Client: The target is an ester cyclase: MSEDNKTSMQRLYQEVIGEGRIELIDELVSPGFVEHEAAPGLEPNRDGVKQFFGMFRAAAPDLTATVEDLIAEGDRVVARVWFSGTQTGELFGLPATGKQFRFQAIDILRFEEGLAVEHWGVTDMAGLMGQLGAPAPETAGTA

The starting minibinder is: SLKNRSPAIKALTFFIAYFKQQGKTVEEIKEEAKDVEYSDKDFDIALEDEEELKKRGMTTLEFLKQ

Predicted starting complex, target first:
């Protein structure tokens, strides 16, 4: 049970996020899922999560998640994870920068009957914005 | 008007909305954003825009698409 929940969370990072299999969210996440860290304007539910990662992967098709720690206790799994990729499309109002990014998150999923039912997270959003919103370099050599 | 905002202000508006949803104060948001390059003027505009979006019932995602 705890090992099955850890495997499911790893599949969310690897197959859904890293490989873009957004449809697998229906297989791994409950229809009654509650999201406590929804992006502004997205519903705090399973559909909102699909929309979020669809948007993120459209902006960074090479998005990957590297799990550094994965700890299960009872019905919960906690991951410390690094997300990385290259911003080739618009993201959060920032036009495509072509910049590589890397930021950390702590994610907690609660499971019931093998499905994720609830998520809490802390994401280094300021770090991400700093990497993608960093000033344009002074015109290098100015054309 | 909210239309024709620069990408920097749109991104700051999203950032402010995100942290307000997490229960942060304006002062805490400024501390979170200390490594994000912006002018105080741009931050103030983004803050006013975020408040105006709430007043209008417009989401930040709808705003970003403008």
């Amino acid at each position: 049970m705890s090992e099955d929940n850890k495997t499911s969370m790893q599949r969310l990072y690897q197959e859904v996020i890293g490989e873009g299999r957004i449809e697998l969210i229906d297989e791994l996440v409950s229809p009654g899922f509650v999201e406590h860290e929804a992006a502004p304007g997205l519903e705090p539910n399973r559909d909102g999560v699909k929309q979020f990662f669809g948007m993120f992967r459209a902006a960074a098709p090479d998005l990957t998640a590297t799990v550094e720690d994965l700890i299960a206790e009872g019905d919960r799994v906690v991951a410390r994870v690094w997300f990385s990729g290259t911003q080739t499309g618009e993201l959060f109002g920032l036009p495509a920068t072509g910049k590589q990014f890397r930021f950390q998150a702590i994610d907690i999923l609660r499971f019931e009957e093998g499905l994720a039912v609830e998520h809490w997270g802390v994401t280094d959003m300021a770090g991400l914005m700093g990497q993608l919103g960093a000033p344009a370099p002074e015109t290098a050599g100015t054309a | 008007s909210l239309k024709n905002r620069s990408p920097a202000i749109k991104a700051l508006t999203f950032f402010i909305a995100y942290f307000k949803q997490q229960g942060k104060t304006v002062e805490e948001i400024k501390e979170e954003a200390k490594d994000v390059e912006y002018s105080d003027k741009d931050f103030d505009i983004a803050l006013e825009d975020e408040e105006e979006l709430k007043k209008r019932g417009m989401t930040t995602l709808e705003f970003l698409k403008q």

Consultant: Every structure and outcome here is a computed prediction, not a laboratory measurement.

Client: The first step is Val36→Ile in the binder's second helix, where valine rests against target Met129. What happens?

Consultant: Predicted affinity is essentially unchanged, so the starting sequence remains the working design. Isoleucine meets the same methionine, and its extra carbon finds no new partner.

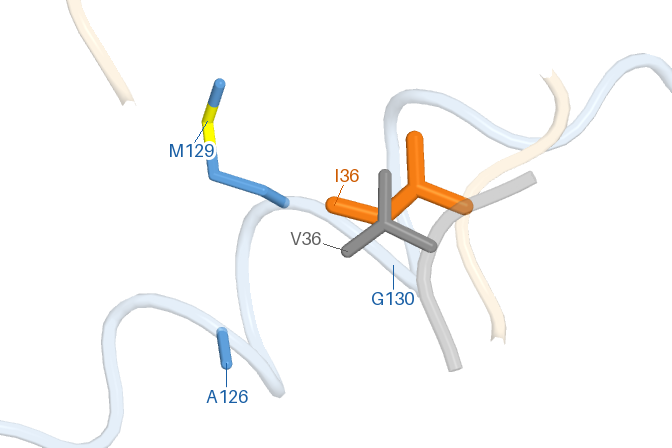
Val36→Ile is shown with the old side chain gray, the new one orange, and target Ala126, Met129 and Gly130 blue. In every panel, a dashed line is a polar contact in that particular model; only those that persist from model to model count as bonds in the text.

Client: What about Phe14→Met in the first helix? The ring lies against target Ala39, Pro40 and Phe92.

Consultant: Predicted binding is weaker, and the binder can no longer be placed reliably. A flexible methionine may be a poor substitute for a broad ring bridging two target loops.

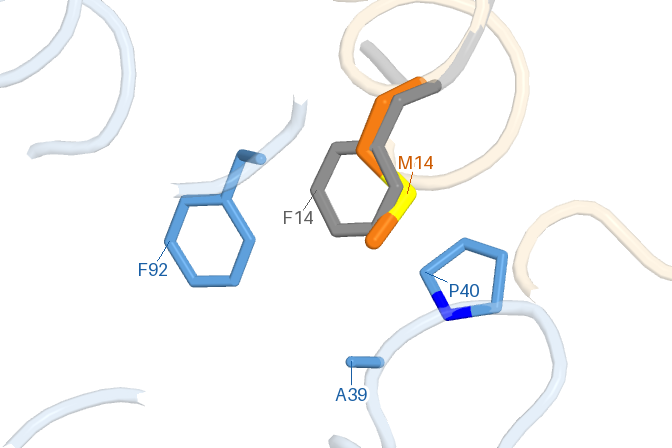
Phe14→Met is shown beside target Ala39, Pro40 and Phe92.

Client: And Gln22→Arg, in the same helix? Glutamine only grazes target His36 and Glu37.

Consultant: The modelled interface improves, and Arg22 enters the working design. It forms a salt bridge with target Glu37 and a hydrogen bond to that residue's backbone. These apparently outweigh the loss of binder Tyr18's hydrogen bond to the same glutamate.

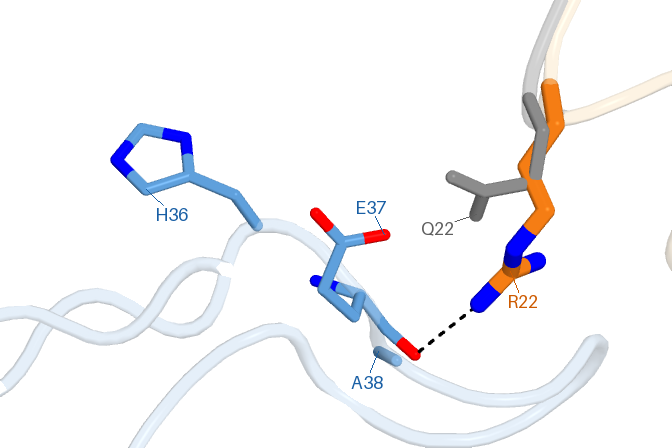
Gln22→Arg appears with target His36, Glu37 and Ala38.

Client: With that arginine holding both side chain and backbone of target Glu37, how does Arg22→Lys fare?

Consultant: Predicted affinity decreases, so arginine stays. Lysine keeps the salt bridge but loses the backbone bond, suggesting that arginine's branched, hydrogen-bonding tip offers more than charge alone.

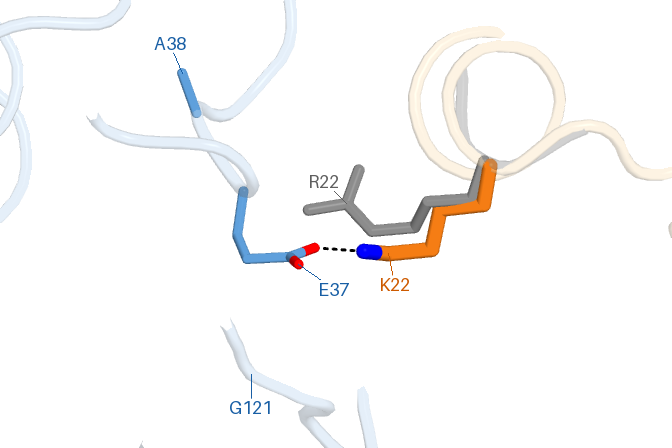
Arg22→Lys appears with target Glu37, Ala38 and Gly121.

Client: Pro7→Leu changes a residue early in the first helix that touches target Pro95. What follows?

Consultant: The modelled interface deteriorates sharply, leaving no dependable binding arrangement. Proline's rigidity may shape the start of the helix, though there are no reliable new contacts to confirm that.

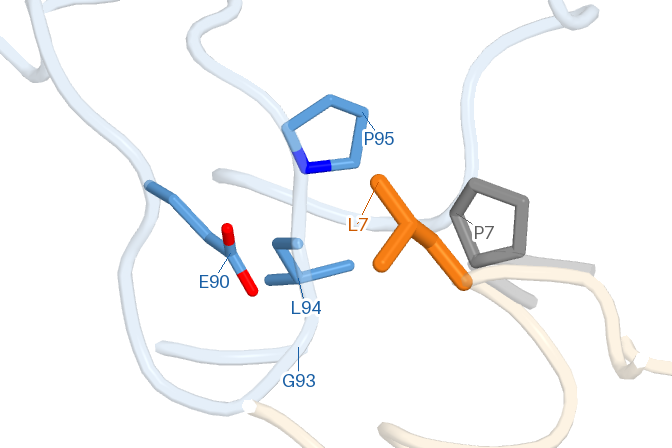
Pro7→Leu is overlaid on the earlier pose, near target Gly93, Leu94 and Pro95.

Client: One turn along, Ala11 sits against target Leu94. What does Ala11→Pro do?

Consultant: Predicted binding is about the same, and alanine stays. Pro11 touches target Gly93 as well as Leu94, while binder Pro7 loses target Pro95, so gain and loss may cancel.

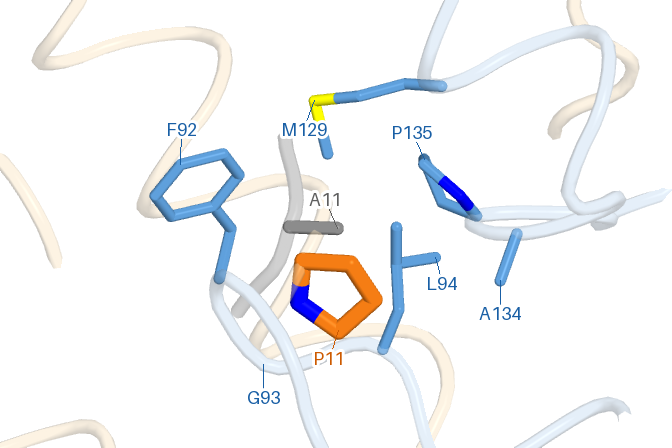
Ala11→Pro is drawn with target residues including Gly93 and Leu94.

Client: The next step pairs Ala11→Ser with Val36→Ile. The alanine touches target Leu94, while the valine now only brushes target Ala126, Met129 and Gly130.

Consultant: Predicted affinity increases greatly, and both replacements join the working design. Ser11 meets target Gly93 and Leu94, while Ile36 and binder Phe14 both engage target Met129. Closer packing around that methionine may help, but Ile36 alone is neutral in the starting design, and this step cannot divide the credit.

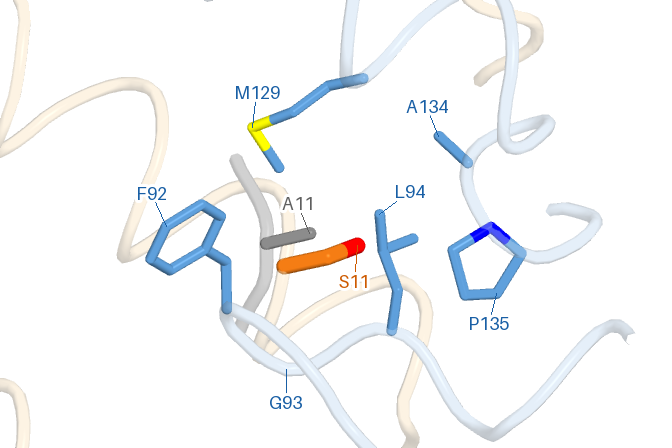
Ala11→Ser is drawn near target Gly93, Leu94 and Met129.

Client: The binder's own Glu37, in a loop, skims target Ala134, Pro135 and Pro137. What about Glu37→Gly?

Consultant: The modelled interface improves substantially, so Gly37 is kept. Glycine itself hardly reaches target Ala134, but target Glu138 gains a salt bridge from binder Arg5, a backbone hydrogen bond from Ser6 and packing from Ile9. Removing a negative charge or loosening the loop may let this stretch of the target settle against the binder.

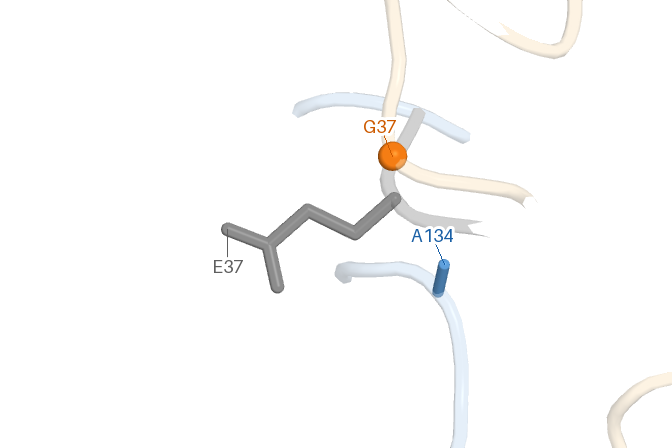
Binder Glu37→Gly is shown beside target Ala134.

Client: And Tyr18→Phe, where the first helix presses on target Pro40 and Met125?

Consultant: Predicted affinity holds steady, and tyrosine remains. Phenylalanine makes the same contacts, so the hydroxyl seems dispensable here.

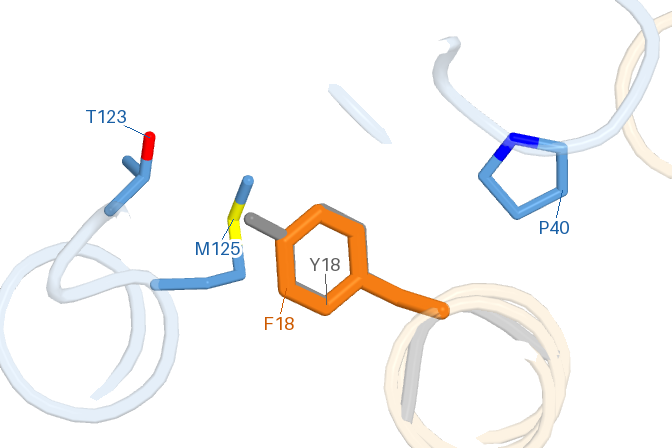
Tyr18→Phe appears with target Pro40, Thr123 and Met125.

Client: Its neighbor Phe19 covers target Met125 and Ala126. How does Phe19→Arg do?

Consultant: Binding is predicted to be weaker. Arginine finds no lasting partner, and despite some gains elsewhere, binder Phe14 loses target Met125 and Met129, while binder Gln21 loses its bond to target Ala38. A charged group probably suits this nonpolar patch poorly.

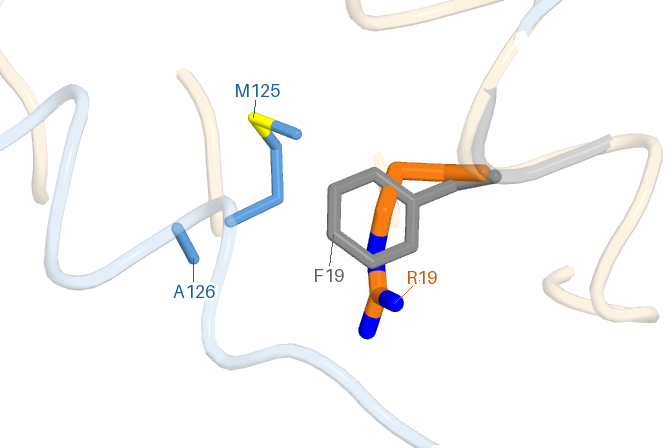
Phe19→Arg appears with target Met125 and Ala126.

Client: Ile36 now leans on target Met129 and Gly130. What comes of the reversal, Ile36→Val?

Consultant: There is a large decrease in predicted affinity, so isoleucine stays. Valine touches target Ala126 and Gly130 but misses Met129, and binder Arg5 and Ser6 lose their bonds to target Glu138. The extra carbon may now help position the binder for those bonds, illustrating how a replacement's value depends on the surrounding sequence.

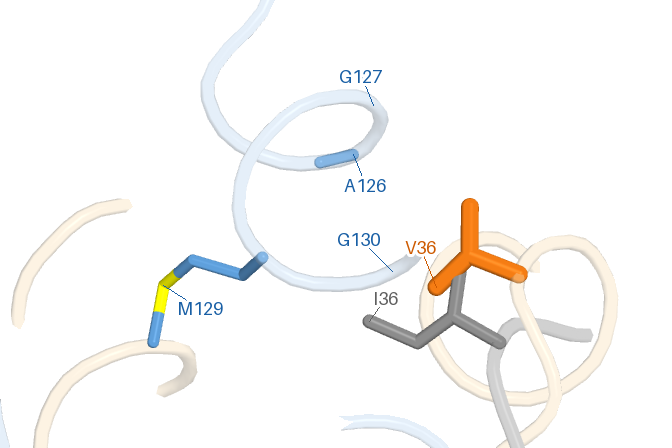
Ile36→Val is shown near target Ala126, Met129 and Gly130.

Client: What about Asp42→Lys with Leu64→Phe? Asp42, in the third helix, touches target Pro137 and Glu138 and hydrogen-bonds to the latter's backbone. Leu64, in the fourth, meets target Phe92 and Gly93.

Consultant: The modelled interface deteriorates, and neither is kept. Neither new side chain holds a contact with the target, and binder Arg5 and Ser6 lose their bonds to Glu138. The reversed charge, the bulkier ring or both could be responsible.

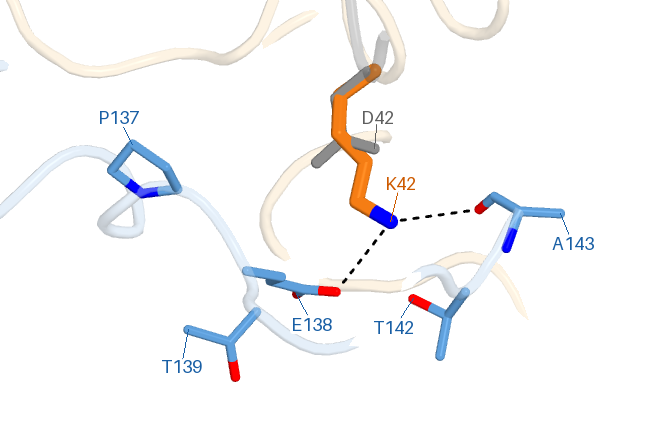
Asp42→Lys is shown near target Pro137, Glu138 and Thr139.

Client: And Phe14→Trp with Ala17→Val, in the first helix? Both old residues touch target Pro40, and Phe14 also reaches Ala39, Phe92, Met125 and Met129.

Consultant: Little changes in predicted binding, so the working design stands. Tryptophan keeps those partners except Ala39, and valine keeps Pro40. Binder Phe19 and Gln21 lose contacts, so the added bulk seems tolerated without net benefit.

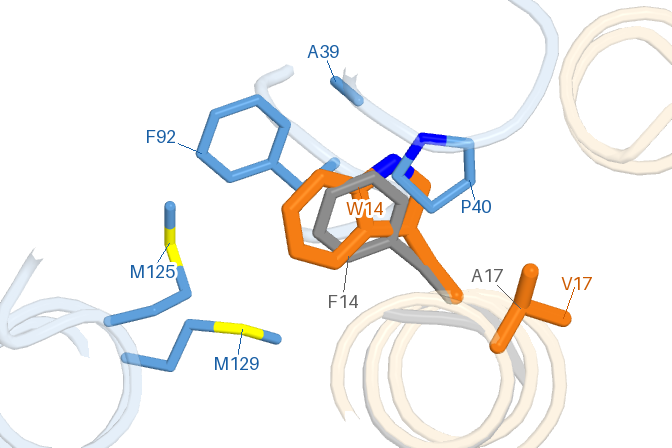
Phe14→Trp and Ala17→Val appear with target Pro40, Phe92, Met125 and Met129.

Client: Another step combines Tyr18→Phe, at target Pro40 and Met125, with Asp42→Glu, at target Pro137 and Glu138. What is the result?

Consultant: Predicted affinity decreases, and the pair is dropped. Phe18 keeps its partners, but Glu42 disengages, and binder Arg5 and Ser6 lose their bonds to target Glu138. Since Tyr18→Phe alone is neutral, the likely cause is Glu42, which has aspartate's charge but a longer reach.

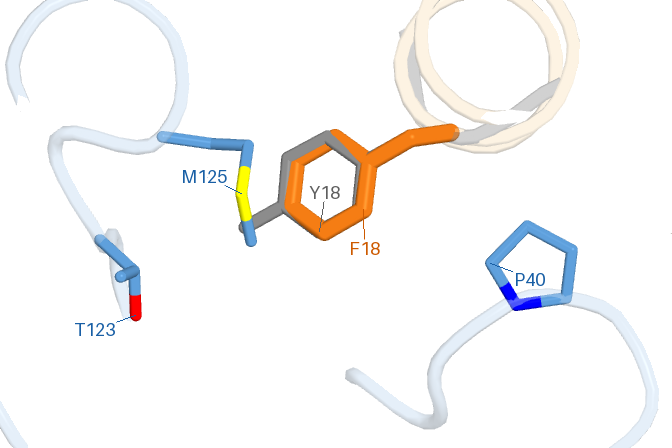
Tyr18→Phe is drawn beside target Pro40, Thr123 and Met125.

Client: How about Ser39→His with Leu64→Tyr? The serine, in a loop, has no regular partner, while the leucine lies against target Phe92 and Gly93.

Consultant: Predicted binding is much weaker. His39 reaches target Pro135, but Tyr64 loses leucine's contacts, and the bonds from binder Arg5 and Ser6 to target Glu138 disappear. Both aromatic replacements at position 64 disengage, hinting at a poor fit, though neither is tested alone.

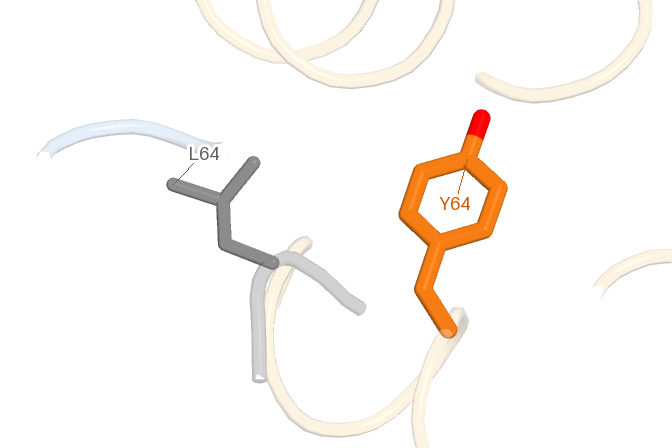
Leu64→Tyr is shown with the old binder overlaid on the new pose and no target residue close enough to draw.

Client: Ser11 sits against target Gly93 and Leu94. What does Ser11→Asp do?

Consultant: The modelled interface deteriorates severely, and the binder's placement becomes uncertain. Alanine, proline and serine are all accommodated here, so the trouble is plausibly a charge buried against a nonpolar surface.

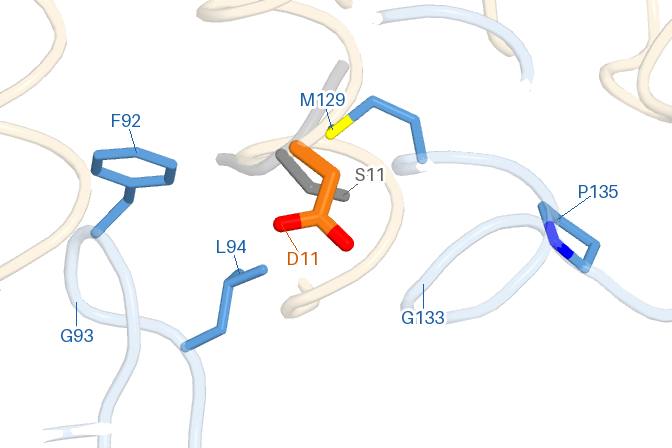
Ser11→Asp appears near target Phe92, Gly93 and Leu94.

Client: And Arg5→Gly, at the loop residue that forms a salt bridge with target Glu138?

Consultant: Predicted affinity decreases. Glycine makes no lasting contact, and binder Ser6 and Ile9 also lose interactions with Glu138. Arginine probably holds the glutamate where these neighbors can reach it.

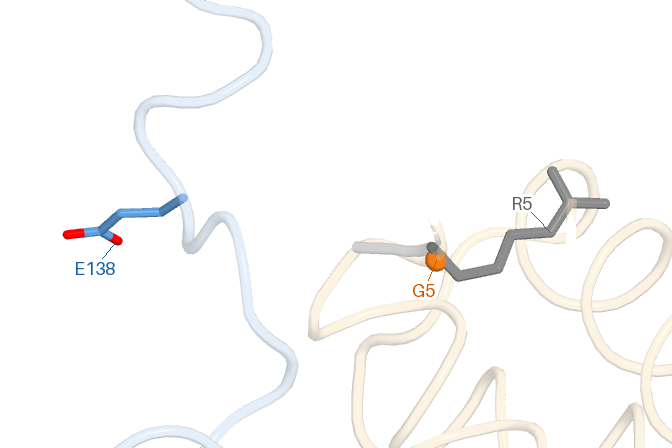
Arg5→Gly is shown beside target Glu138.

Client: What about Lys41→Arg in the third helix, where lysine just grazes target Thr139?

Consultant: The modelled interface is comparable, and lysine stays. Arginine only brushes target Glu138 and Thr139. Binder Arg5 loses its salt bridge, and the contacts do not explain why that costs so little.

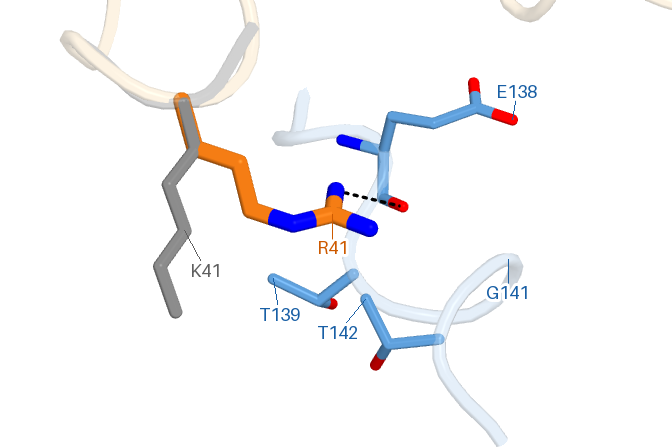
Lys41→Arg is drawn near target Glu138 and Thr139.

Client: Which design is best overall?

Consultant: The one carrying Ala11→Ser, Gln22→Arg, Val36→Ile and Glu37→Gly. Its interface is confidently modelled, and its predicted binding is much stronger than at the start. Its sequence is: SLKNRSPAIKSLTFFIAYFKQRGKTVEEIKEEAKDIGYSDKDFDIALEDEEELKKRGMTTLEFLKQ

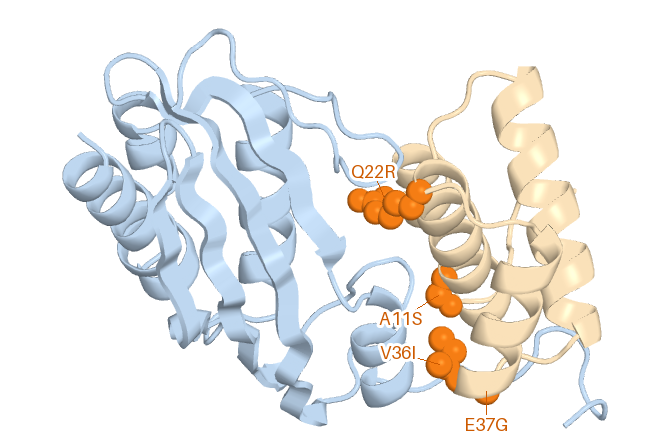
The final complex shows the target in pale blue and the binder in pale orange, with side chains that differ from the start as orange spheres.

Client: So what does this target want from a binder?

Consultant: The predictions favor a nonpolar center. Aromatic rings at binder positions 14, 15, 18 and 19 cover target Pro40, Phe92, Met125 and Met129, supported by isoleucine at 36. Along the target loop from Phe92 to Pro95, they favor proline at binder position 7, a small uncharged residue at 11 and, less certainly, leucine at 64.

Around that center, they favor polar contacts to two target glutamates. Binder Arg22 holds target Glu37, while binder Arg5, Ser6 and Asp42 gather around target Glu138, with glycine at binder position 37 apparently helping indirectly.

They argue against aspartate at 11, arginine at 19, methionine at 14, leucine at 7 and glycine at 5. Even conservative replacements deserve caution: lysine at 22, valine at 36 and probably glutamate at 42 lower predicted affinity, suggesting that shape and reach matter alongside chemical class.